# Pairing a minibinder with an acyltransferase strand edge, mutation by mutation

The target is an acyltransferase from Bacteroidaceae, possibly just one domain of it. The site poses a mixed chemical problem. Exposed strand backbone wants hydrogen-bonding partners, isoleucine side chains want greasy cover, and an acidic patch at one end wants positive charge. A binder has to meet all three demands in one narrow strip. The structures and the binding outcomes below all come from computation; nothing here was measured at the bench.

Target sequence: MAIGRFSQIYALQSIIIEDGVLMAENTLISDNTHTFTDITTPVRDQDIKPLGNVVIGSGTWIGRNVVVNGCKIGRNCIIGAYTFLKKDIPDYCVVVGNPARIVKRYNPQSGQWEKTDKDGNFINE

Starting binder, 93 residues: DDENEELLALLGLQPPPPSPKGKSYYNLVKLEFEDGDEVTFIAYLDKKGRVVLELVDKKGNTRLMSSSERRKIKHKLRARKLKRLTVVNKKFQ

The predicted pose of the binder on its target:
């Protein structure tokens, strides 16, 4: 695997990066956040809570400046630069944007990468 | 202890900050290389905020990572020989 320069991994729960992953520059991987519910205390002094375990599935390409917050990304995905991920992504997806959306997915029945709606459902022409 | 920080920079790994509630945490890190070698170490910040790296043996005992061990790991990381990275947060007993 390759981990690009200035990438940051904050594991306060669990982060797994699988075989063949390419992380471009300046990616941020985090599985946690500060609580902010106590209005009498600075947020930096409040406790840490989990967002969710992170898994980056094998062969996935994480574009530069991507943020992954407490979610699982499937195998052989393409995550476009500057994407902000907060929800799990199935295998073989192309994902872009903030909020993140699926735009293509590999269809094993056709053997092609085909357009999808934002939730990864294939679009019939 | 620039050598410890450089190794973590190659992984992008940021050790856990001190808990406001006085709990001490470390990251348990497993590196699996393409040649079948595996390295398990813990990474944490000491009282002065300095990065500490300790190798973990099969029985769970720890010892400070040596300069030669850091250099070998950094060489493999720069050669893109890392197959899997696992990072789990743990609390000191």
């Amino acid at each position: 695997m390759a981990i690009g320069r200035f990438s940051q991994i904050y594991a306060l729960q669990s982060i797994i990066i699988e075989d063949g992953v390419l992380m471009a520059e300046n990616t941020l991987i985090s599985d946690n956040t500060h609580t902010f519910t106590d209005i009498t205390t600075p947020v930096r002094d409040q406790d840490i809570k989990p967002l969710g375990n992170v898994v980056i599935g094998s062969g996935t390409w994480i574009g530069r400046n991507v943020v992954v917050n407490g979610c699982k990304i499937g195998r052989n995905c393409i995550i476009g630069a500057y994407t902000f991920l907060k929800k799990d992504i199935p295998d073989y997806c192309v994902v872009v944007g903030n909020p993140a959306r699926i735009v293509k997915r590999y269809n094993p029945q056709s053997g092609q990468w085909e357009k999808t709606d934002k939730d990864g459902n294939f679009i019939n022409e | 202890d620039d050598e410890n920080e450089e190794l973590l920079a190659l992984l992008g790994l940021q050790p856990p900050p001190p808990s406001p509630k006085g709990k001490s945490y470390y990251n348990l890190v497993k590196l699996e290389f393409e040649d079948g070698d595996e390295v398990t170490f813990i990474a944490y910040l000491d009282k002065k905020g300095r990065v500490v790296l300790e190798l973990v043996d099969k029985k769970g005992n720890t010892r400070l990572m040596s300069s030669s061990e850091r250099r070998k790991i950094k060489h493999k990381l720069r050669a893109r020989k890392l197959k899997r990275l696992t990072v789990v947060n743990k609390k000191f007993q």

In the starting model, the binder's last strand (K83 to N89) runs along target residues Q13 to D19. Binder L85 covers target M1 and I17, V87 touches A11, and R84 forms a salt bridge with E18. Just before that strand, L82 sits on M1 and R80 on A2. Elsewhere, the binder's G12 to Q14 loop lies along target Q8 to Y10, N27 bonds to the backbone of A11, and K21 pairs with D47. Each step below mutates the current lead, meaning the best design so far.

## Step 1: L10H, K21M and R80L

Together, these three binder mutations are predicted to destabilize the complex, so the starting design remained the current lead. K21 had formed a salt bridge with target D47, R80 had rested against A2, and L10 had brushed I3. None of the replacements kept a steady contact. A likely contributor is the lost charge at position 21, since methionine cannot pair with an aspartate, but the three effects can't be separated.

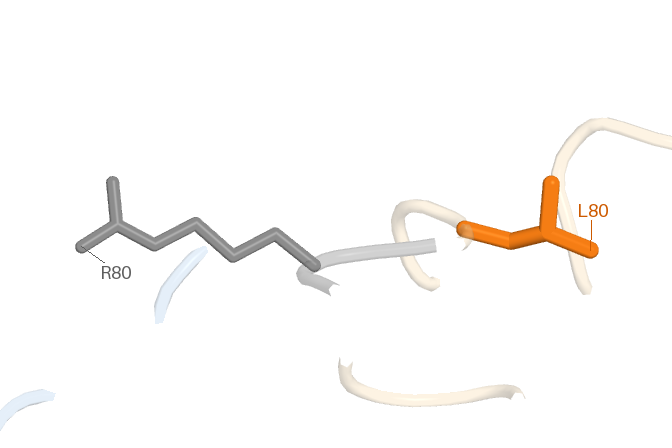
Close-up of R80L, old side chain gray and new one orange, with the old binder laid onto the new pose; target residues would be blue, but none is close enough to be drawn. Here and below, any dashes link polar atoms that lie close in one sampled model; some don't hold up in repeat predictions, and the text doesn't count them.

## Step 2: L8A and G12A

Predicted binding is stronger with this pair, which became the current lead. Binder position 8 touched nothing on the target before or after. At position 12, the backbone hydrogen bond with I9 stayed, and the new alanine also made contact with S7, Q8 and I9. The small added methyl group probably fills space that glycine left empty, though L8A was never tested apart from it.

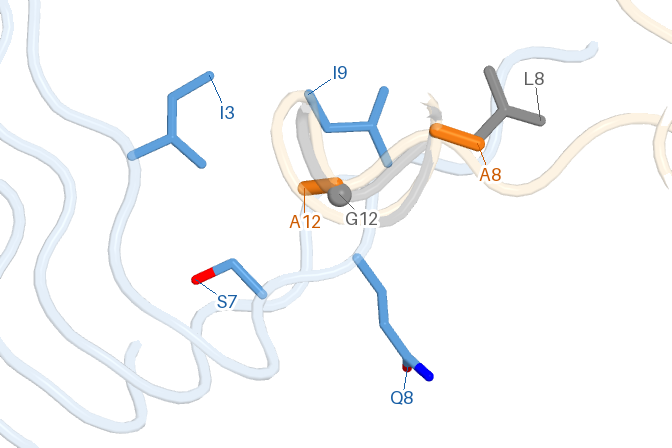
Close-up of G12A and L8A, with target residues I3, S7, Q8 and I9.

## Step 3: A12M and L85S

This double mutant is much less likely to bind, by the model, and the current lead kept its place. A12 had been nestled against S7, Q8 and I9, while L85 covered M1 and I17. With both changed, the model could not settle on a trustworthy placement, so there are no new contacts to interpret. Methionine is much bulkier than alanine and serine is far less greasy than leucine; either could be to blame.

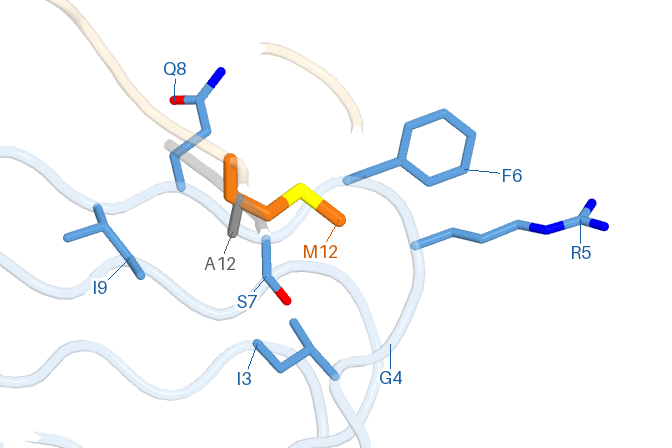
Close-up of A12M, with target residues I3, G4, R5, F6, S7, Q8 and I9.

## Step 4: E3L, R70M and T86I

The trio is predicted to be harmless: affinity was about unchanged, and the current lead was not replaced. Binder positions 3 and 70 had no steady target contact in either version. On the last strand, I86 kept the contact with target I16 that T86 had made. Isoleucine is greasier than threonine but similarly branched, which may be why the swap was tolerated.

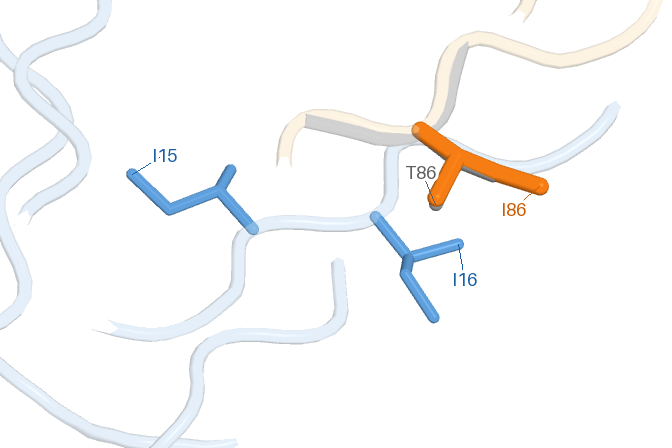
Close-up of T86I, with target residues I15 and I16.

## Step 5: N27R and L82F

Predicted affinity decreases sharply with these two, and the current lead stood. The contacts do not explain it. R27 still made a side-chain hydrogen bond to the backbone of A11, as N27 had, and F82 kept both its backbone hydrogen bond and its side-chain contact with M1. Both new side chains are larger, so crowding is possible, but the listed contacts don't show it.

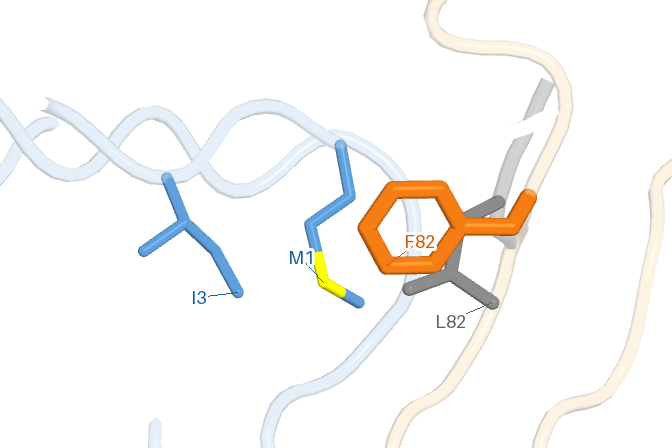
Close-up of L82F, with target residues M1 and I3.

## Step 6: L10V, T86I and V88T

By the model, this combination binds about as well as its parent, so it was not carried forward. V10 still only grazed target I3, and I86 again sat against I16. T88 made firmer contact with S14 than V88 had. A polar threonine beside a polar serine is reasonable chemistry, yet it brought no overall gain here.

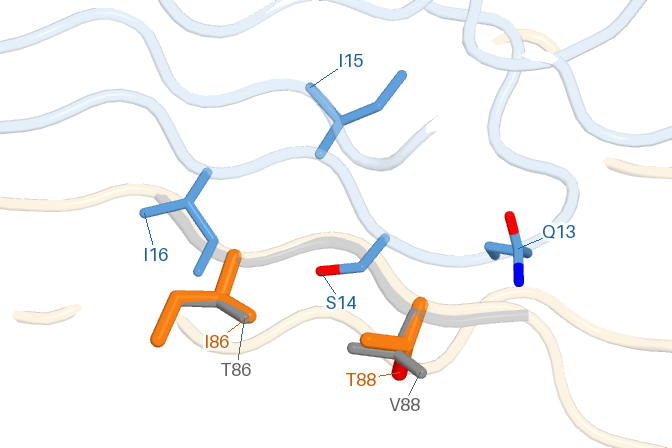
Close-up of T86I and V88T, with target residues Q13, S14, I15 and I16.

## Step 7: D2R, P17K and L77V

These three are predicted to be helpful, and the design carrying them became the current lead. None of the mutated binder positions touched the target before or after. The one gain was indirect: V87, itself unchanged, now reached target I9 as well as A11. The contacts give no clear reason for the improvement, nor do they show which mutation earned it.

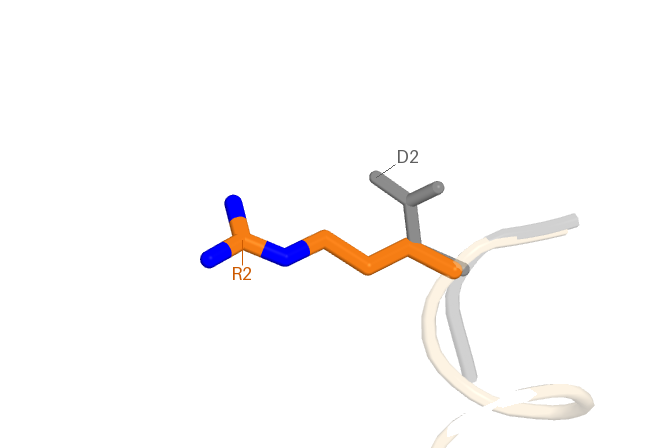
Close-up of D2R; no target residue is close enough to be drawn.

## Step 8: A12Y, N27D and R84G

This set is predicted to destabilize the complex badly, and the current lead was retained. Y12 actually gained contacts, including side-chain hydrogen bonds to the backbone of I3 and G4. Elsewhere there were losses: D27 dropped the bond to the backbone of A11, and G84 could not replace R84's salt bridge with E18. Losing that positive charge beside a glutamate probably hurt, though it is only one of three changes.

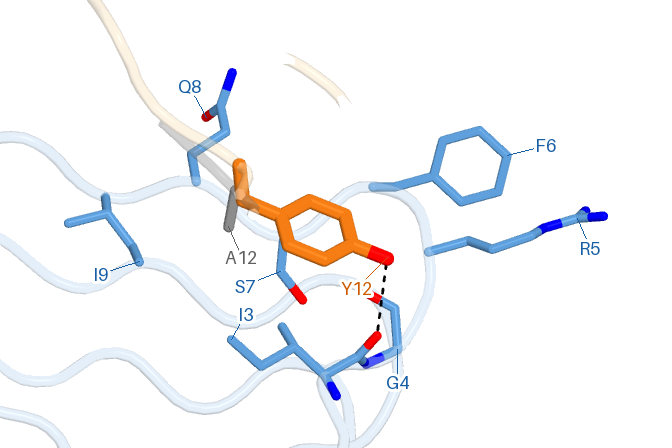
Close-up of A12Y, with target residues I3, G4, R5, F6, S7, Q8 and I9.

## Step 9: A12Y, K83H and T86I

Much weaker binding is predicted for this triple, so the current lead stayed. Position 83 looked healthy: H83 kept the backbone hydrogen bond with D19 and added one from its side chain. I86 still covered I16. Y12 again reached I3 and G4. Its bulk is a reasonable suspect, because extra contacts don't guarantee a comfortable fit, but K83H was not tested separately.

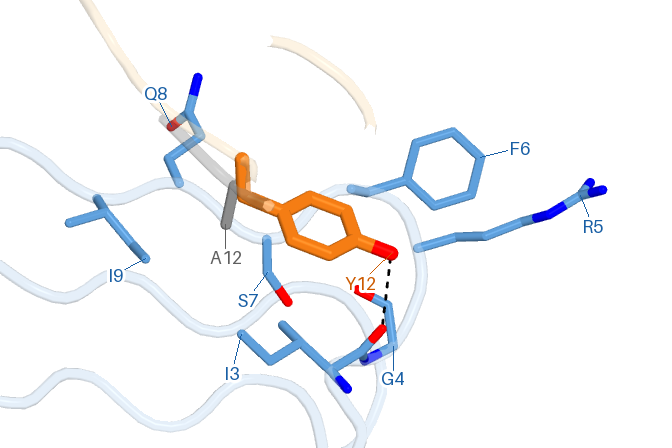
Close-up of A12Y, with target residues I3, G4, R5, F6, S7, Q8 and I9.

## Step 10: A12L and T86Y

The pair is predicted to be strongly harmful, leaving the current lead in place. L12 touched I3, S7 and I9 and kept its backbone bond with I9, while Y86 still met I16. What disappeared was the backbone hydrogen bond between binder N89 and target Q13. Both new side chains are larger than the old ones, and crowding may have disturbed the strand pairing.

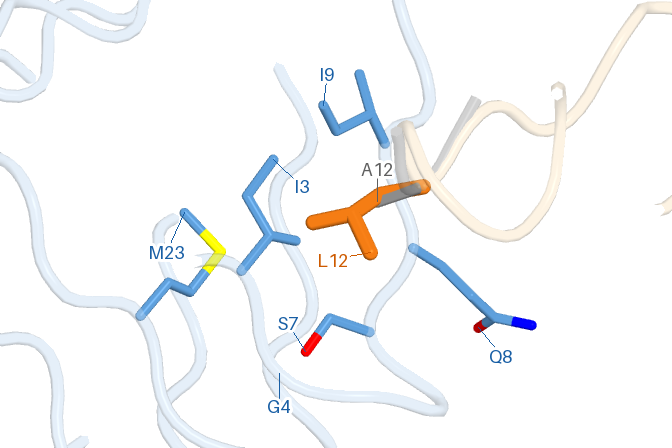
Close-up of A12L, with target residues I3, G4, S7, Q8, I9 and M23.

## Step 11: V87A and N89D

Predicted binding is weaker with both in place, and the current lead was kept. A87 held its backbone bond with I15 but lost V87's side-chain contacts with I9 and A11, plausibly because alanine is too short. D89 still touched L12 but lost the backbone bond with Q13. Two unmutated residues also let go: Q14 of Y10, and R84 of E18.

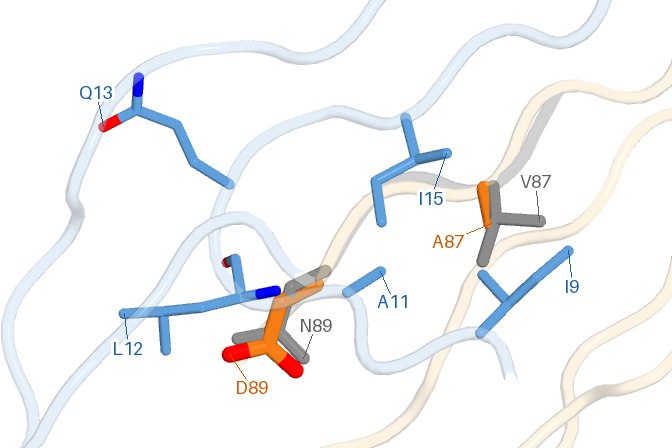
Close-up of V87A and N89D, with target residues I9, A11, L12, Q13 and I15.

## Step 12: L11I, L85Q and N89R

The model makes this triple less likely to bind, and it did not displace the current lead. I11 grazed I3 and I9 just as L11 had, and R89 even gained a side-chain bond to the backbone of L12. Q85, however, kept only its backbone bond with I17 and lost the side-chain cover over M1 and I17. Polar glutamine is probably a poor substitute for leucine there. The R84 to E18 salt bridge was lost too.

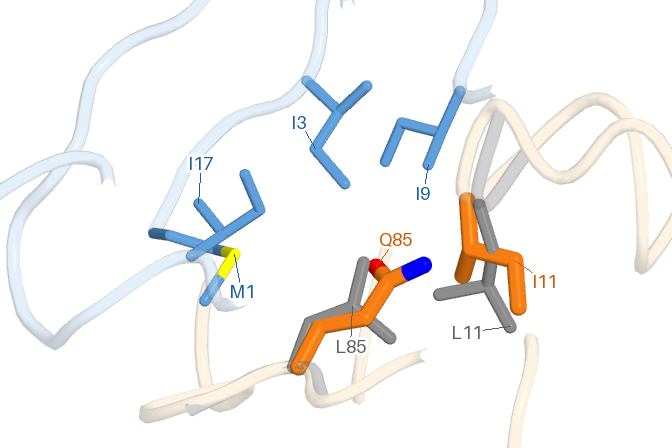
Close-up of L85Q and L11I, with target residues M1, I3, I9 and I17.

## Step 13: L10M, R80E and L82N

A large drop in predicted affinity followed, and the current lead was unchanged. E80 lost R80's contact with A2. N82 let go of M1 and bonded instead to the backbone of G20, while neighboring K83 traded its backbone bond with D19 for one with M1. The pairing at this end had been rearranged, perhaps because polar asparagine gives up leucine's greasy hold on M1.

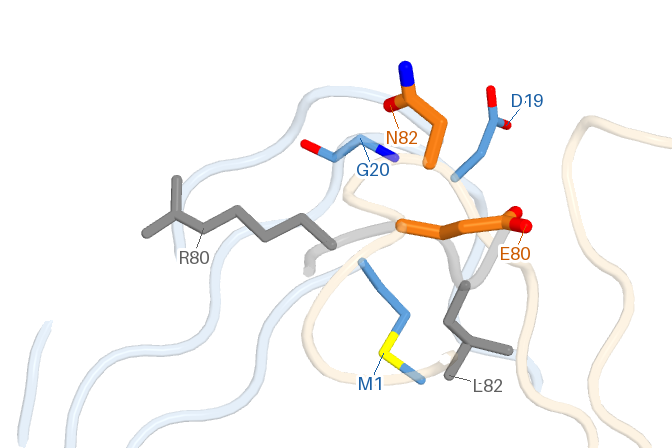
Close-up of L82N and R80E, with the old binder laid onto the new pose and target residues M1, D19 and G20.

## Step 14: L82E, K83L and V87S

This combination is predicted to be severely harmful, and the current lead survived again. No reliable placement came out of the model, so its contacts can't be read. In the current lead, L82 covered M1, K83 sat by D19, and V87 covered I9 and A11. The mutations removed greasy cover at two of those places and positive charge at the third, a plausible but unseparated set of causes.

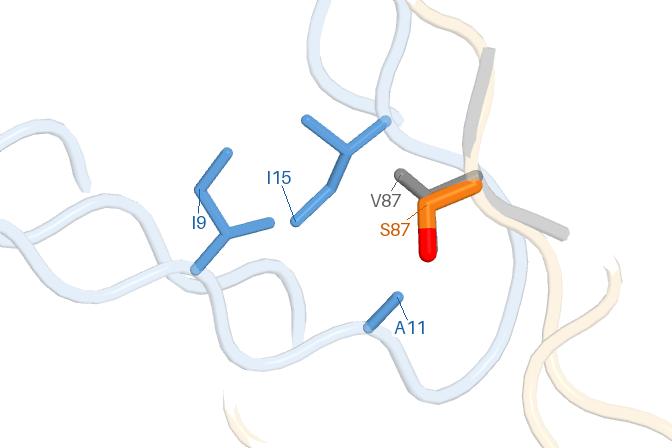
Close-up of V87S, with target residues I9, A11 and I15.

## Step 15: L11V and K83R

Predicted affinity barely moved, so the current lead was not replaced. R83 kept both the backbone bond and the side-chain contact with D19, which fits a swap that preserves positive charge. V11 grazed I3 and I9 as before. Small losses at Q14 and V87 had no visible net cost.

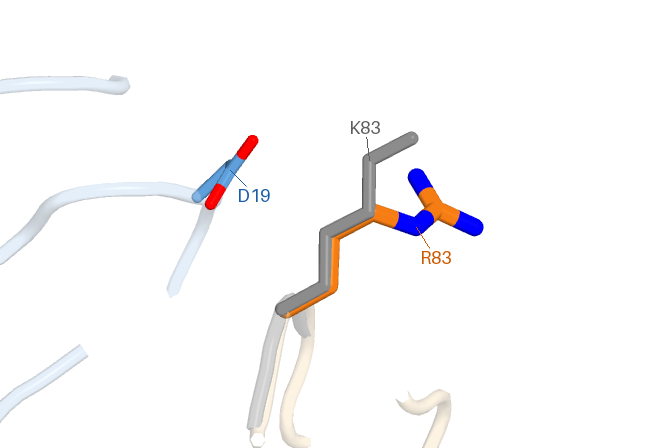
Close-up of K83R, with target residue D19.

## Step 16: Y25S, T86I and V88T

This triple is predicted to stabilize the complex, and it became the current lead. S25, like Y25, had no steady target contact. I86 held on to I16, and T88 made firmer contact with Q13 and S14, where its polarity may suit the neighbors. Still, T86I and V88T gave no gain alongside L10V on an earlier lead, so the source of this improvement remains open.

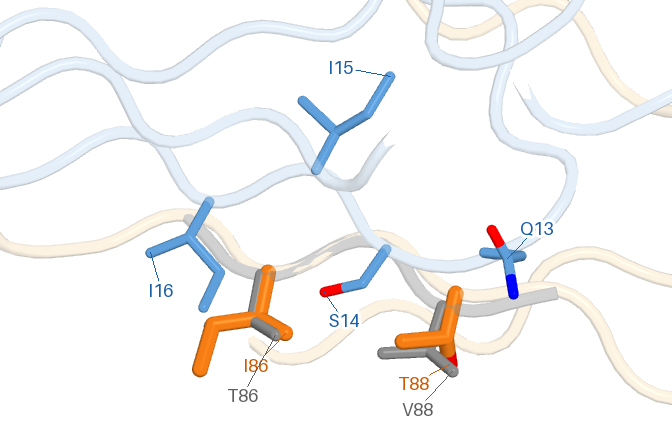
Close-up of V88T and T86I, with target residues Q13, S14, I15 and I16.

## Step 17: K83R and N89Q

The two mutations are predicted to be neutral together, and the current lead stayed put. R83 again preserved the contacts with D19. Q89 lost the backbone bond with Q13 but gained a side-chain bond to the backbone of A11, while N27 lost its own bond there. That looks like an exchange of hydrogen bonds, consistent with little net change.

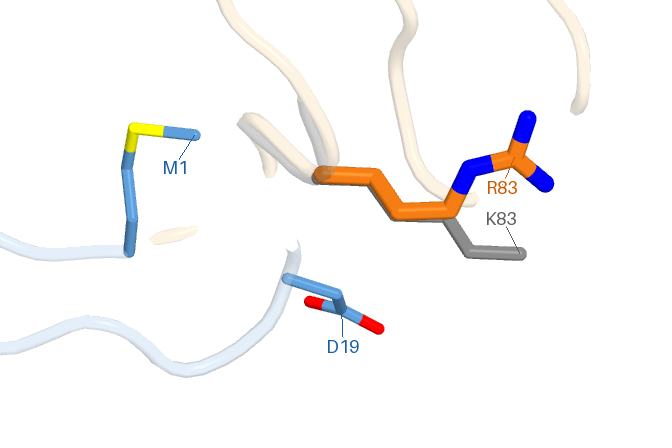
Close-up of K83R, with target residues M1 and D19.

## The overall best design

The lead from Y25S, T86I and V88T finished as the best design, also carrying L8A, G12A, D2R, P17K and L77V. Its predicted binding is far stronger than the starting design's, with a confidently modelled interface.

Final binder: DRENEELAALLALQPPKPSPKGKSSYNLVKLEFEDGDEVTFIAYLDKKGRVVLELVDKKGNTRLMSSSERRKIKHKVRARKLKRLIVTNKKFQ

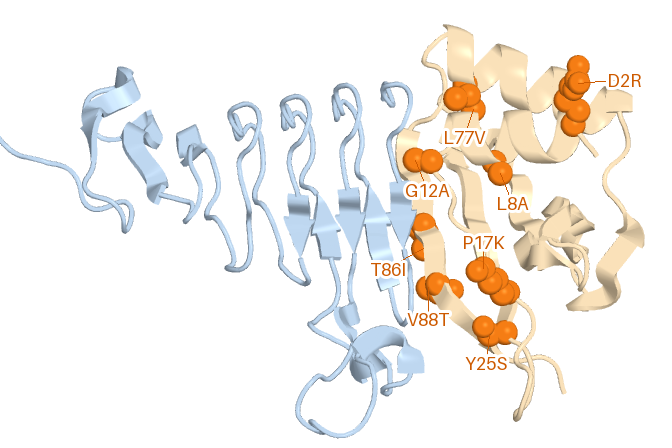
The whole final complex, target pale blue and binder pale orange, with side chains that differ from the start shown as orange spheres.

## What this target wants from a binder

The predictions favor a binder strand that keeps its backbone bonds along target Q13 to D19, with greasy side chains at binder 82, 85 and 87. Leucine at 82 and 85 covers M1 and I17, and valine at 87 covers I9 and A11. Every polar replacement there appeared in a losing combination, as did the larger L82F and the smaller V87A.

At binder 12, the predictions favor something small. Alanine came with a gain, while methionine, leucine and tyrosine all came with large losses, always beside other mutations. Position 86 accepts threonine or isoleucine against I16; tyrosine was tried only in a failing pair. Threonine at 88 suits Q13 and S14 and is at least tolerated.

Near the acidic end, keep positive charge: arginine at 84 for E18, and lysine or arginine at 83 by D19. Each time the model lost the R84 salt bridge, predicted binding fell, though other contacts changed too. Arginine at 80 and asparagine at 27 are also worth keeping, since their replacements appeared only in losing sets.

Finally, don't judge a mutation by its contact list alone. Tyrosine at 12 gained contacts in designs predicted to bind far worse, while D2R, P17K and L77V touched nothing in one predicted to bind better.